The target is the THUMP domain of the tRNA sulfurtransferase from Aeromonas hydrophila subsp. hydrophila. Its site consists of an exposed β-strand, the loop leading into it, and the adjacent face of its N-terminal helix.

Target sequence: EQAIEALACIPGIQAFLEVQASKFTDLHDIFEQVKAVWGDQLEGKTFCVRAKRHGKHEFSSLEVERYVGGGLNQHCVSNGVRLKNPDVKINLEIDGEELFIVSAI

Starting design, a 77-residue minibinder: QLPAYSVDEKNHTMEIPIDPNGGRYFYVRAYKGISRKRMLDDFRMAALAISIAIKKRKGIDTTEFIKRVFAQYDAQQ

Co-folded model of the target and the binder:
């Protein structure tokens, strides 16, 4: 976006990121929301999904990573999942019913 | 004028709602070695650099999440 270019011109600014903060209902909803944010940005790139959870859930962080990573691999164009040194790290934080998807720039 | 934004001076970060109804926010971090005045001035400039048409803000507490995200960036620098 144009804001990214303007932010790069401000000398005291070290870093910036865009966050999608939302509520989710279940594991599939998490996948659909991640796909909406990242699905068009994986072509030609390897990726992995990292998830951290806080609170009680019917799923583990590993289940989130496998479900979302597998879904993106199946439904999006990419060079596939790579757990070490991927081109893209998709960071998810799940806190209770809240989902945070980080789009680093 | 300026978009709605908030500053966390202790962590040297700023939050700017982009589309609170859709849950989209910018988070900006300033270098820790600059004065408070320069940090606030540069945050004001950053807020001005972002187009605003803020309708609503989401009340999700992102404090602990942002601390963790920037800690990961520091580890990767």
């Amino acid at each position: 976006e144009q804001a990214i270019e303007a932010l790069a011109c401000i000398p005291g600014i070290q870093a910036f990121l865009e966050v999608q903060a939302s509520k989710f209902t279940d594991l599939h909803d998490i996948f659909e929301q991640v796909k909406a944010v990242w699905g068009d940005q994986l072509e030609g790139k390897t990726f992995c999904v990292r998830a951290k959870r806080h609170g009680k859930h019917e799923f583990s962080s590993l289940e989130v990573e496998r479900y979302v990573g597998g879904g993106l691999n199946q439904h999006c164009v990419s060079n596939g999942v790579r757990l070490k040194n991927p081109d893209v790290k998709i960071n998810l934080e799940i806190d209770g019913e809240e989902l945070f998807i980080v789009s680093a720039i | 004028q300026l978009p709605a934004y908030s500053v966390d001076e202790k962590n040297h970060t700023m939050e700017i709602p982009i589309d609170p109804n859709g849950g989209r926010y910018f988070y900006v971090r300033a270098y820790k070695g600059i004065s408070r005045k320069r940090m606030l001035d540069d945050f004001r400039m950053a807020a001005l650099a972002i187009s605003i048409a803020i309708k609503k803000r989401k009340g999700i507490d992102t404090t602990e999440f942002i601390k963790r995200v920037f800690a990961q960036y520091d580890a990767q620098q």

Binder strand 3 pairs through backbone hydrogen bonds with target Q14 to A21, while binder Y31, I34, D42 and F43 gather around the target loop from I10 to I13. All structures and outcomes described here are computed predictions, with no experimental test behind them. Every mutation is in the binder.

Trial 1 introduces Y27K and R29E into the starting design, where Y27 rests against target L17 and V19, and R29 hydrogen-bonds to target Q14. Predicted binding is far stronger, and this variant becomes the running best. Backbone pairing persists, K27 gives up the tyrosine's packing, and E29 trades the side-chain bond for contact with target A15. Binder Y25 and A49 now reach target V19 and L7, respectively. The binder may sit better overall, but neither mutation can be credited alone.

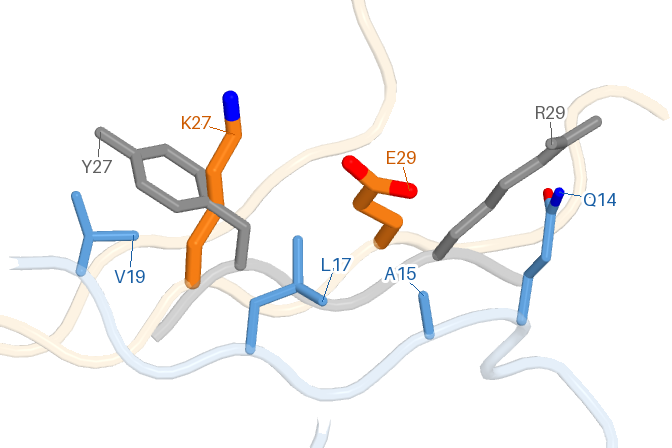
Y27K and R29E beside target Q14, A15, L17 and V19, with old side chains gray, new ones orange and target residues blue. Dashes in these pictures mark polar contacts in a single prediction; the description keeps to bonds found in a majority of the models.

Trial 2 makes A53L in helix 1, where the alanine only grazes target A3. Predicted affinity is higher, and the mutation is carried forward. L53 reaches target I105, suggesting that the longer nonpolar side chain fills space that alanine leaves empty.

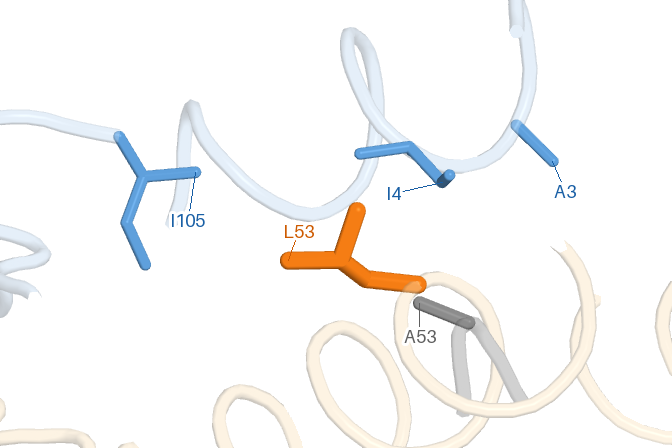
A53L with target A3, I4 and I105.

Trial 3 combines G23A and F26H in strand 3. G23 pairs with the backbone of target A21, and F26 lies against target E18 and I105. By the model, the variant is less likely to bind than the running best and is dropped. The same contacts remain, so they do not explain the decline, although polar histidine may suit target I105 less well.

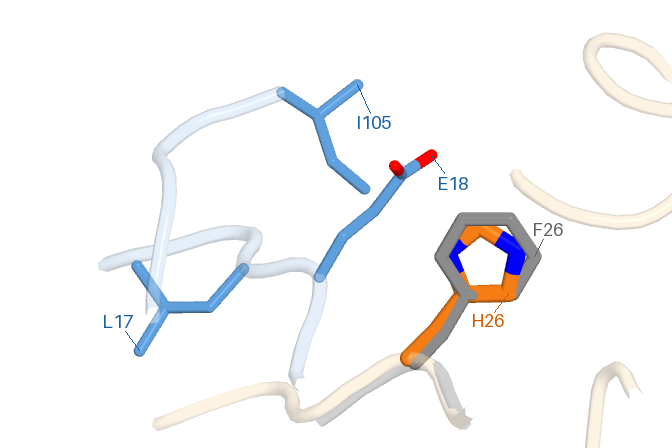
F26H with target L17, E18 and I105.

Trial 4 tests E29Y and D42F. E29 touches target A15 and L17, while D42, in helix 1, contacts target I10 and I13 and hydrogen-bonds to the target G12 backbone. Predicted binding is much weaker, so the running best stands. Y29 keeps the same partners, but F42 spreads across the target loop without that bond, and binder V28, A46 and I50 lose target F16. The added bulk may displace the binder.

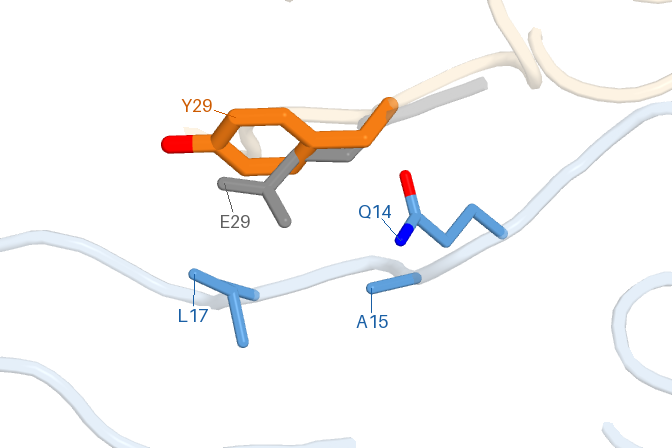
E29Y with target Q14, A15 and L17.

In trial 5, G23W replaces the glycine paired with target A21, and A46Y replaces a helix 1 alanine facing target I13 and F16. Predicted affinity is far lower, and neither is kept. Y46 adds contacts with target L7 and I10, but binder I52 and K56 lose target I4, and binder L53 loses target I105. Tyrosine may wedge the helix away, though the tryptophan could also contribute.

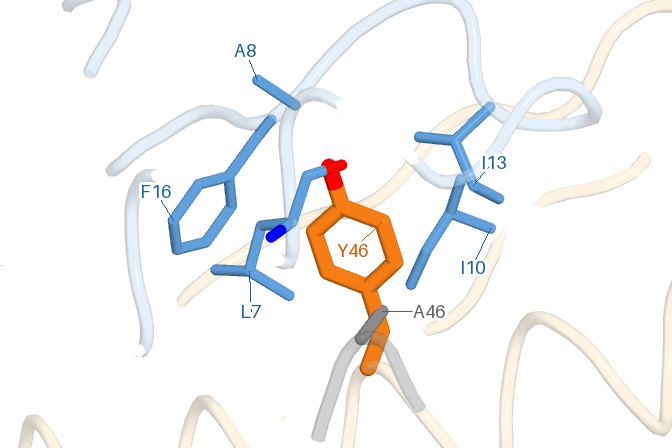
A46Y with target L7, A8, I10, I13 and F16.

Trial 6 makes E29Q at the strand position touching target A15 and L17. Predicted binding is essentially unchanged, and E29 stays. The glutamine keeps the backbone bonds and leans toward target Q14, while binder K27 gains target V19. A negative charge therefore seems unnecessary here.

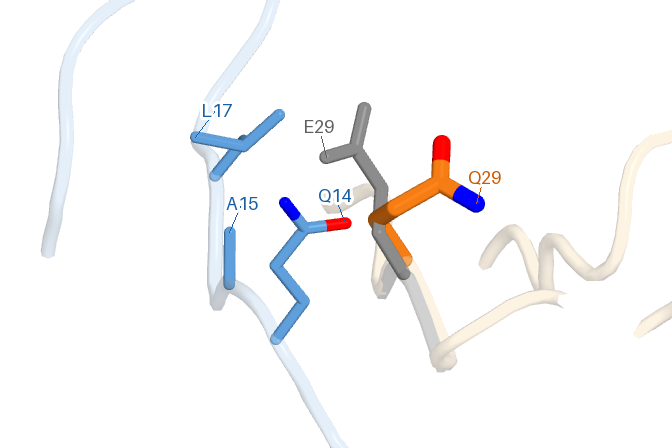
E29Q with target Q14, A15 and L17.

Trial 7 applies G23Q and Y25F to residues paired with target A21 and V19, respectively. The model finds the variant about as likely to bind as the running best, which is retained. Both pairings persist and F25 still lies against target V19, so the tyrosine hydroxyl appears dispensable.

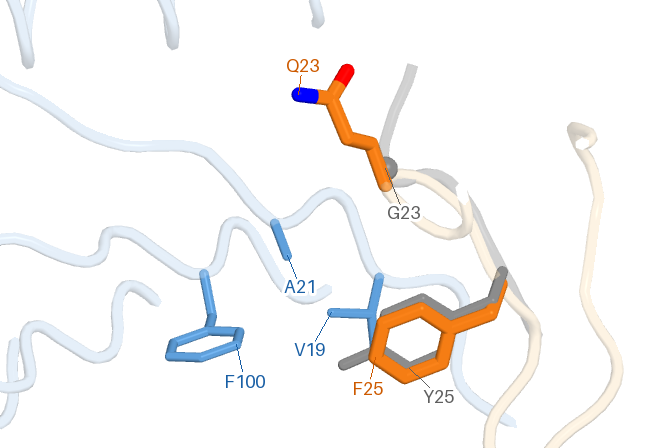
G23Q and Y25F with target V19, A21 and F100.

Trial 8 introduces Y25E and L53K, where the old side chains touch target V19 and I105, respectively. Predicted affinity is much lower, and both are discarded. E25 still meets target V19, but K53 has no stable partner. Placing charges against these nonpolar surfaces is a plausible cause.

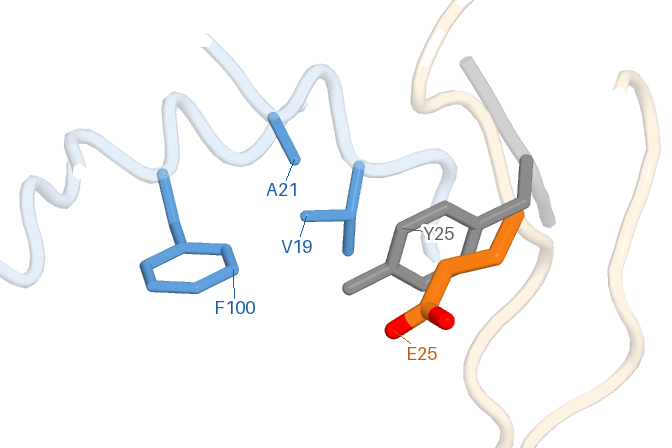
Y25E with target V19, A21 and F100.

Trial 9 tests D42N, altering the aspartate that sits against target I10 and I13 and bonds to target G12. Predicted affinity is comparable, and the running best keeps D42. Asparagine preserves the packing without the hydrogen bond, while contacts shift along helix 1. Side-chain shape may matter more here than charge or that bond.

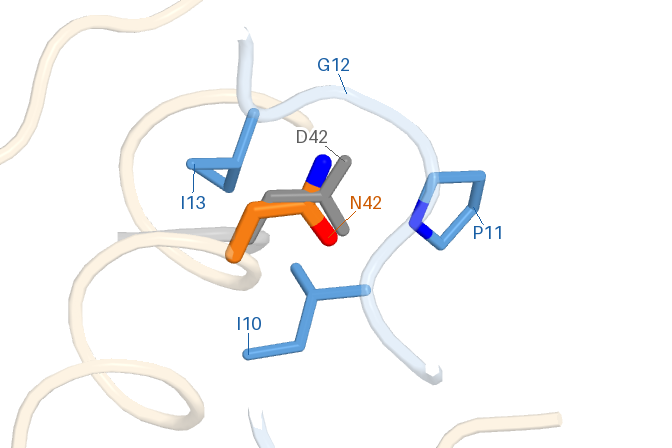
D42N with target I10, P11, G12 and I13.

Trial 10 couples Y25E with Y31N. Y25 touches target V19, and the loop residue Y31 covers target G12, I13 and Q14. The variant is far less likely to bind, by the model, and is set aside. E25 retains only backbone pairing, and N31 bonds to the target P11 backbone but loses target I13 and Q14. Y25E is shared with trial 8, which makes it a suspect without isolating it.

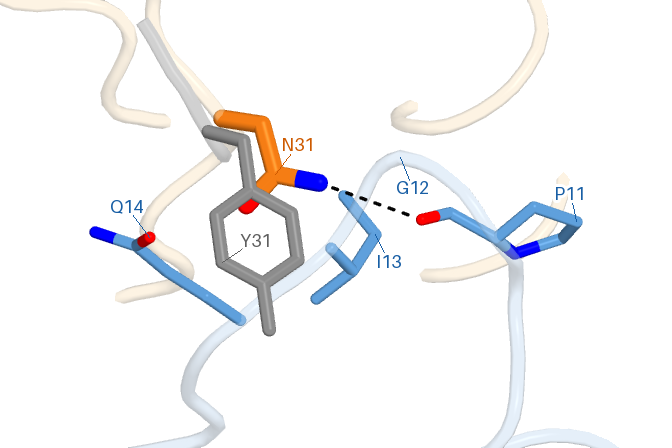
Y31N with target P11, G12, I13 and Q14.

Trial 11 changes the same loop-covering tyrosine alone, as Y31Q. Predicted binding is about level with the running best, so Y31 remains. Q31 holds target G12 and Q14 and adds a bond to the target P11 backbone. A long polar side chain can apparently stand in for the ring.

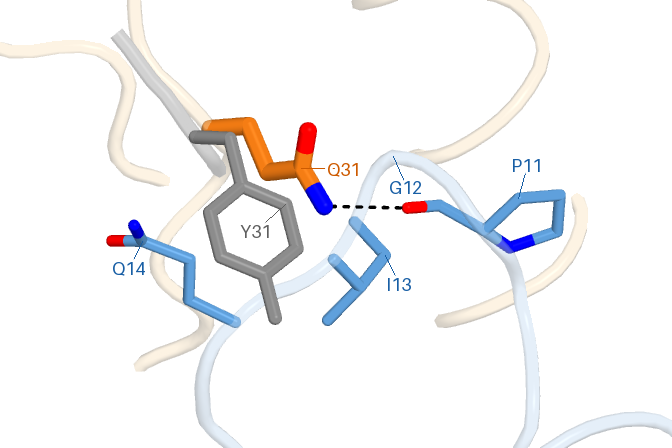
Y31Q with target P11, G12, I13 and Q14.

Trial 12 makes A30S and Y31L. A30 only brushes target G12 to Q14, the stretch that Y31 covers. Predicted binding is weaker, and the pair is not kept. S30 bonds to the target G12 backbone, while L31 retains target G12 and Q14 but not I13. Since Q31 also lacks that contact, the cost may lie in partly burying serine or in leucine's inability to add a compensating bond.

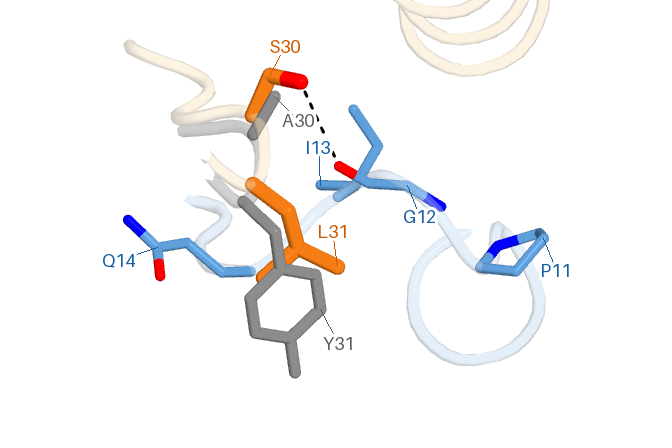
A30S and Y31L with target P11, G12, I13 and Q14.

Trial 13 introduces I50L in helix 1 and I66R in helix 2, where the isoleucines touch target F16 and A3, respectively. By the model, this design is more likely to bind, and it becomes the running best. L50 turns to target L7, R66 only skims target Q2, binder I52 gains target A3, and binder L53 gains target A3 and I4. Helix 1 may fit the target helix better, through either mutation or both.

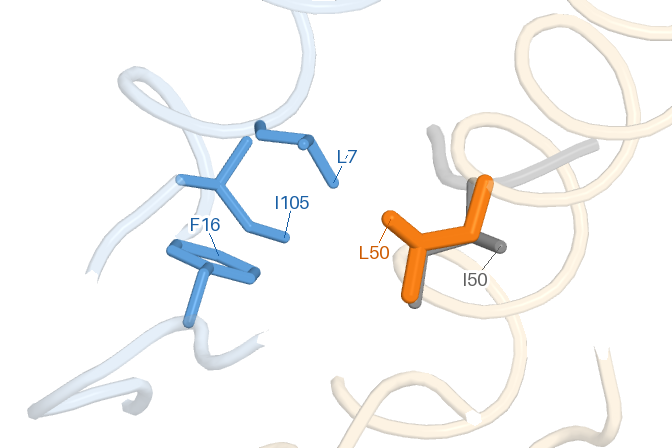
I50L with target L7, F16 and I105.

Trial 14 tests K27W and E29I. K27 meets target L17 only through the backbone, and the E29 side chain touches target A15. Predicted affinity is far lower, leaving the running best in place. W27 adds packing against target L17 and I29 keeps its partners, but binder L53 loses target I4. Together with trial 1, this suggests that an aromatic residue at binder position 27 may disturb the fit.

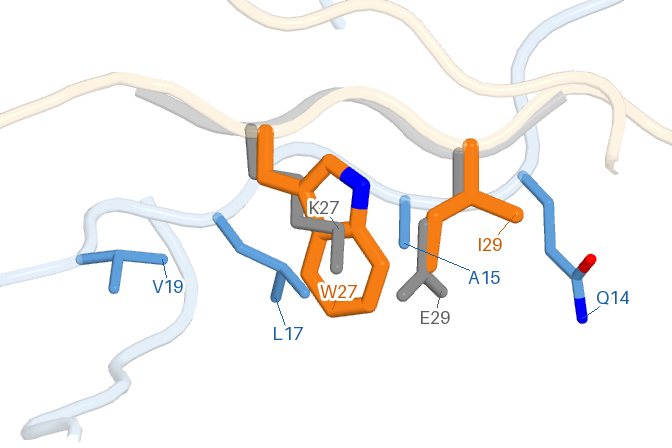
K27W and E29I with target Q14, A15, L17 and V19.

Trial 15 combines A30N, at the alanine lightly touching target G12 to Q14, with I52M, at a helix 1 residue contacting target A3. Predicted binding is weaker, and neither is adopted. M52 keeps its partner and N30 bonds to the target I13 backbone, but binder D42 loses target G12 and I13. Asparagine may crowd the loop, and new helix 2 contacts evidently do not compensate.

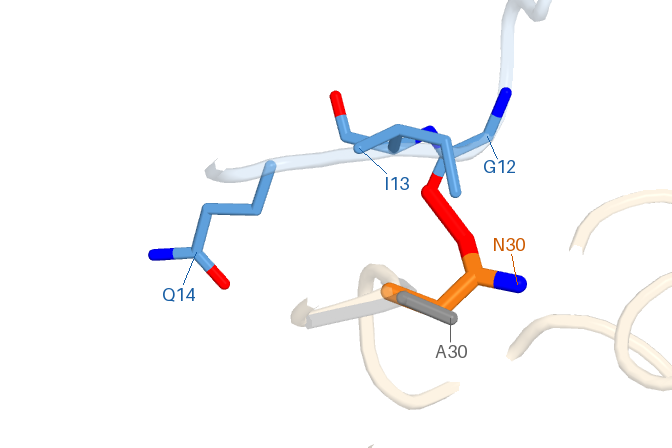
A30N with target G12, I13 and Q14.

In trial 16, R24K alters a residue salt-bridged to target E18, and L50F one resting against target L7. The running best holds, as predicted affinity is lower. K24 preserves the bridge and F50 adds target F16 and I105, but binder G22 loses its bond to target Q20, and binder L53 loses target I4. The larger ring may gain local contact at the expense of the overall fit.

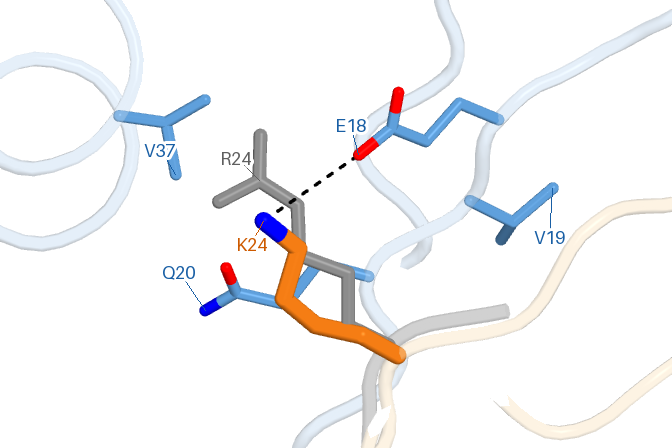
R24K with target E18, V19, Q20 and V37.

Trial 17 makes V28W and E29F. V28 nestles against target I13 and F16, and E29 against target A15. The model rates the variant much less likely to bind, and it is dropped. F29 adds target L17, but W28 loses target I13, binder L50 leaves target L7, and binder R57 loses its salt bridge to target E18. Tryptophan is plausibly too large for valine's space, though its effect is not isolated.

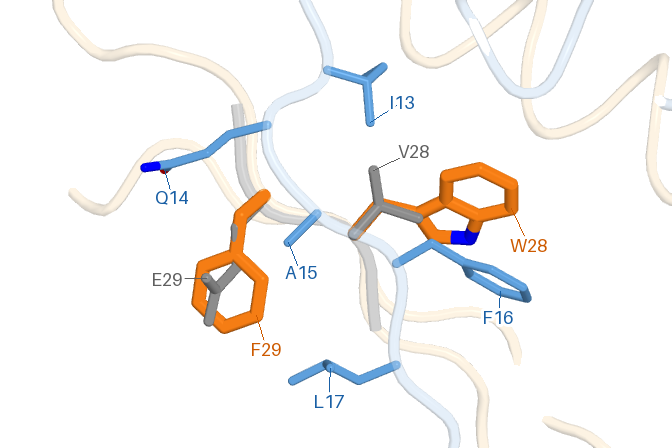
V28W and E29F with target I13, Q14, A15, F16 and L17.

Trial 18 tests F26R and D42T. F26 contacts target E18 and I105, and D42 engages target I10, G12 and I13. Predicted binding is far weaker, and both are discarded. R26 lies against target F16 and I105, T42 bonds to the target P11 backbone, and binder I34 and F43 lose their contacts with the target loop. A charge in nonpolar surroundings, a shifted grip on the loop, or both may be responsible.

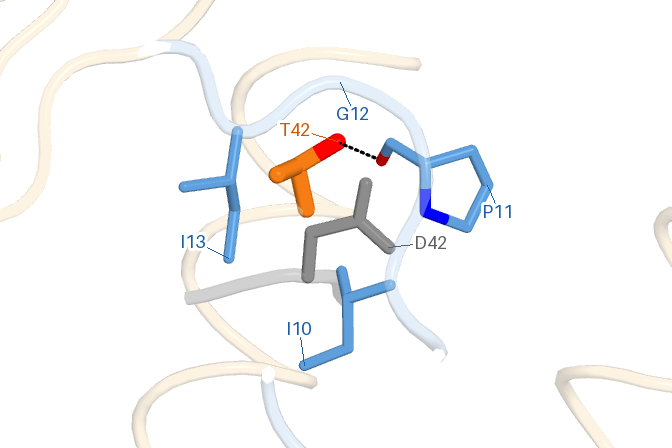
D42T with target I10, P11, G12 and I13.

The overall best is the design from trial 13, carrying Y27K, R29E, I50L, A53L and I66R. Its predicted affinity is far higher than that of the start, and its interface is modelled with confidence.

Final sequence: QLPAYSVDEKNHTMEIPIDPNGGRYFKVEAYKGISRKRMLDDFRMAALALSILIKKRKGIDTTEFRKRVFAQYDAQQ

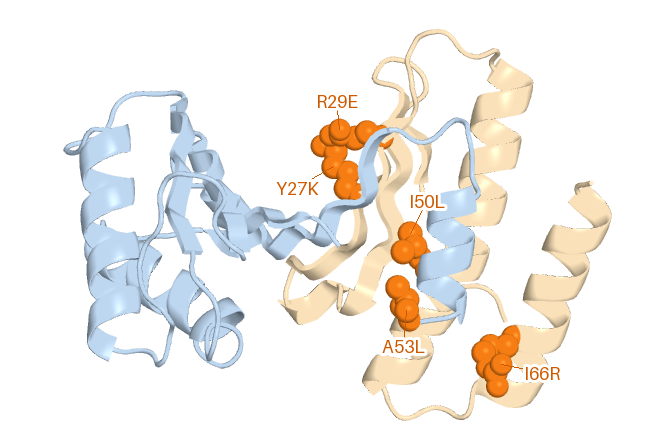
The final complex, with the target pale blue, the binder pale orange and side chains that differ from the start as orange spheres.

Against this target, the predictions favor a binder whose residues 23 to 29 pair with the exposed strand. The best design places R24 by target E18, an aromatic residue at 25 over target V19, F26 against target I105, and a compact V28 against target I13 and F16. Lysine at binder position 27 is favored alongside glutamate or glutamine at 29. At the target loop, the preferred binder residues are alanine at 30, tyrosine or glutamine at 31, and aspartate or asparagine at 42. Binder helix 1 does best with a small A46 and with aliphatic L50, I52 and L53 facing target A3, I4 and L7.

The predictions disfavor aromatic bulk at binder positions 27 to 29, 42, 46 and 50, charges at 25, 26 and 53, and polar replacements at 30. These cautions rest on paired mutations, so each is tentative. More broadly, extra contacts at one residue often accompany weaker predicted binding when the rest of the interface shifts to accommodate them.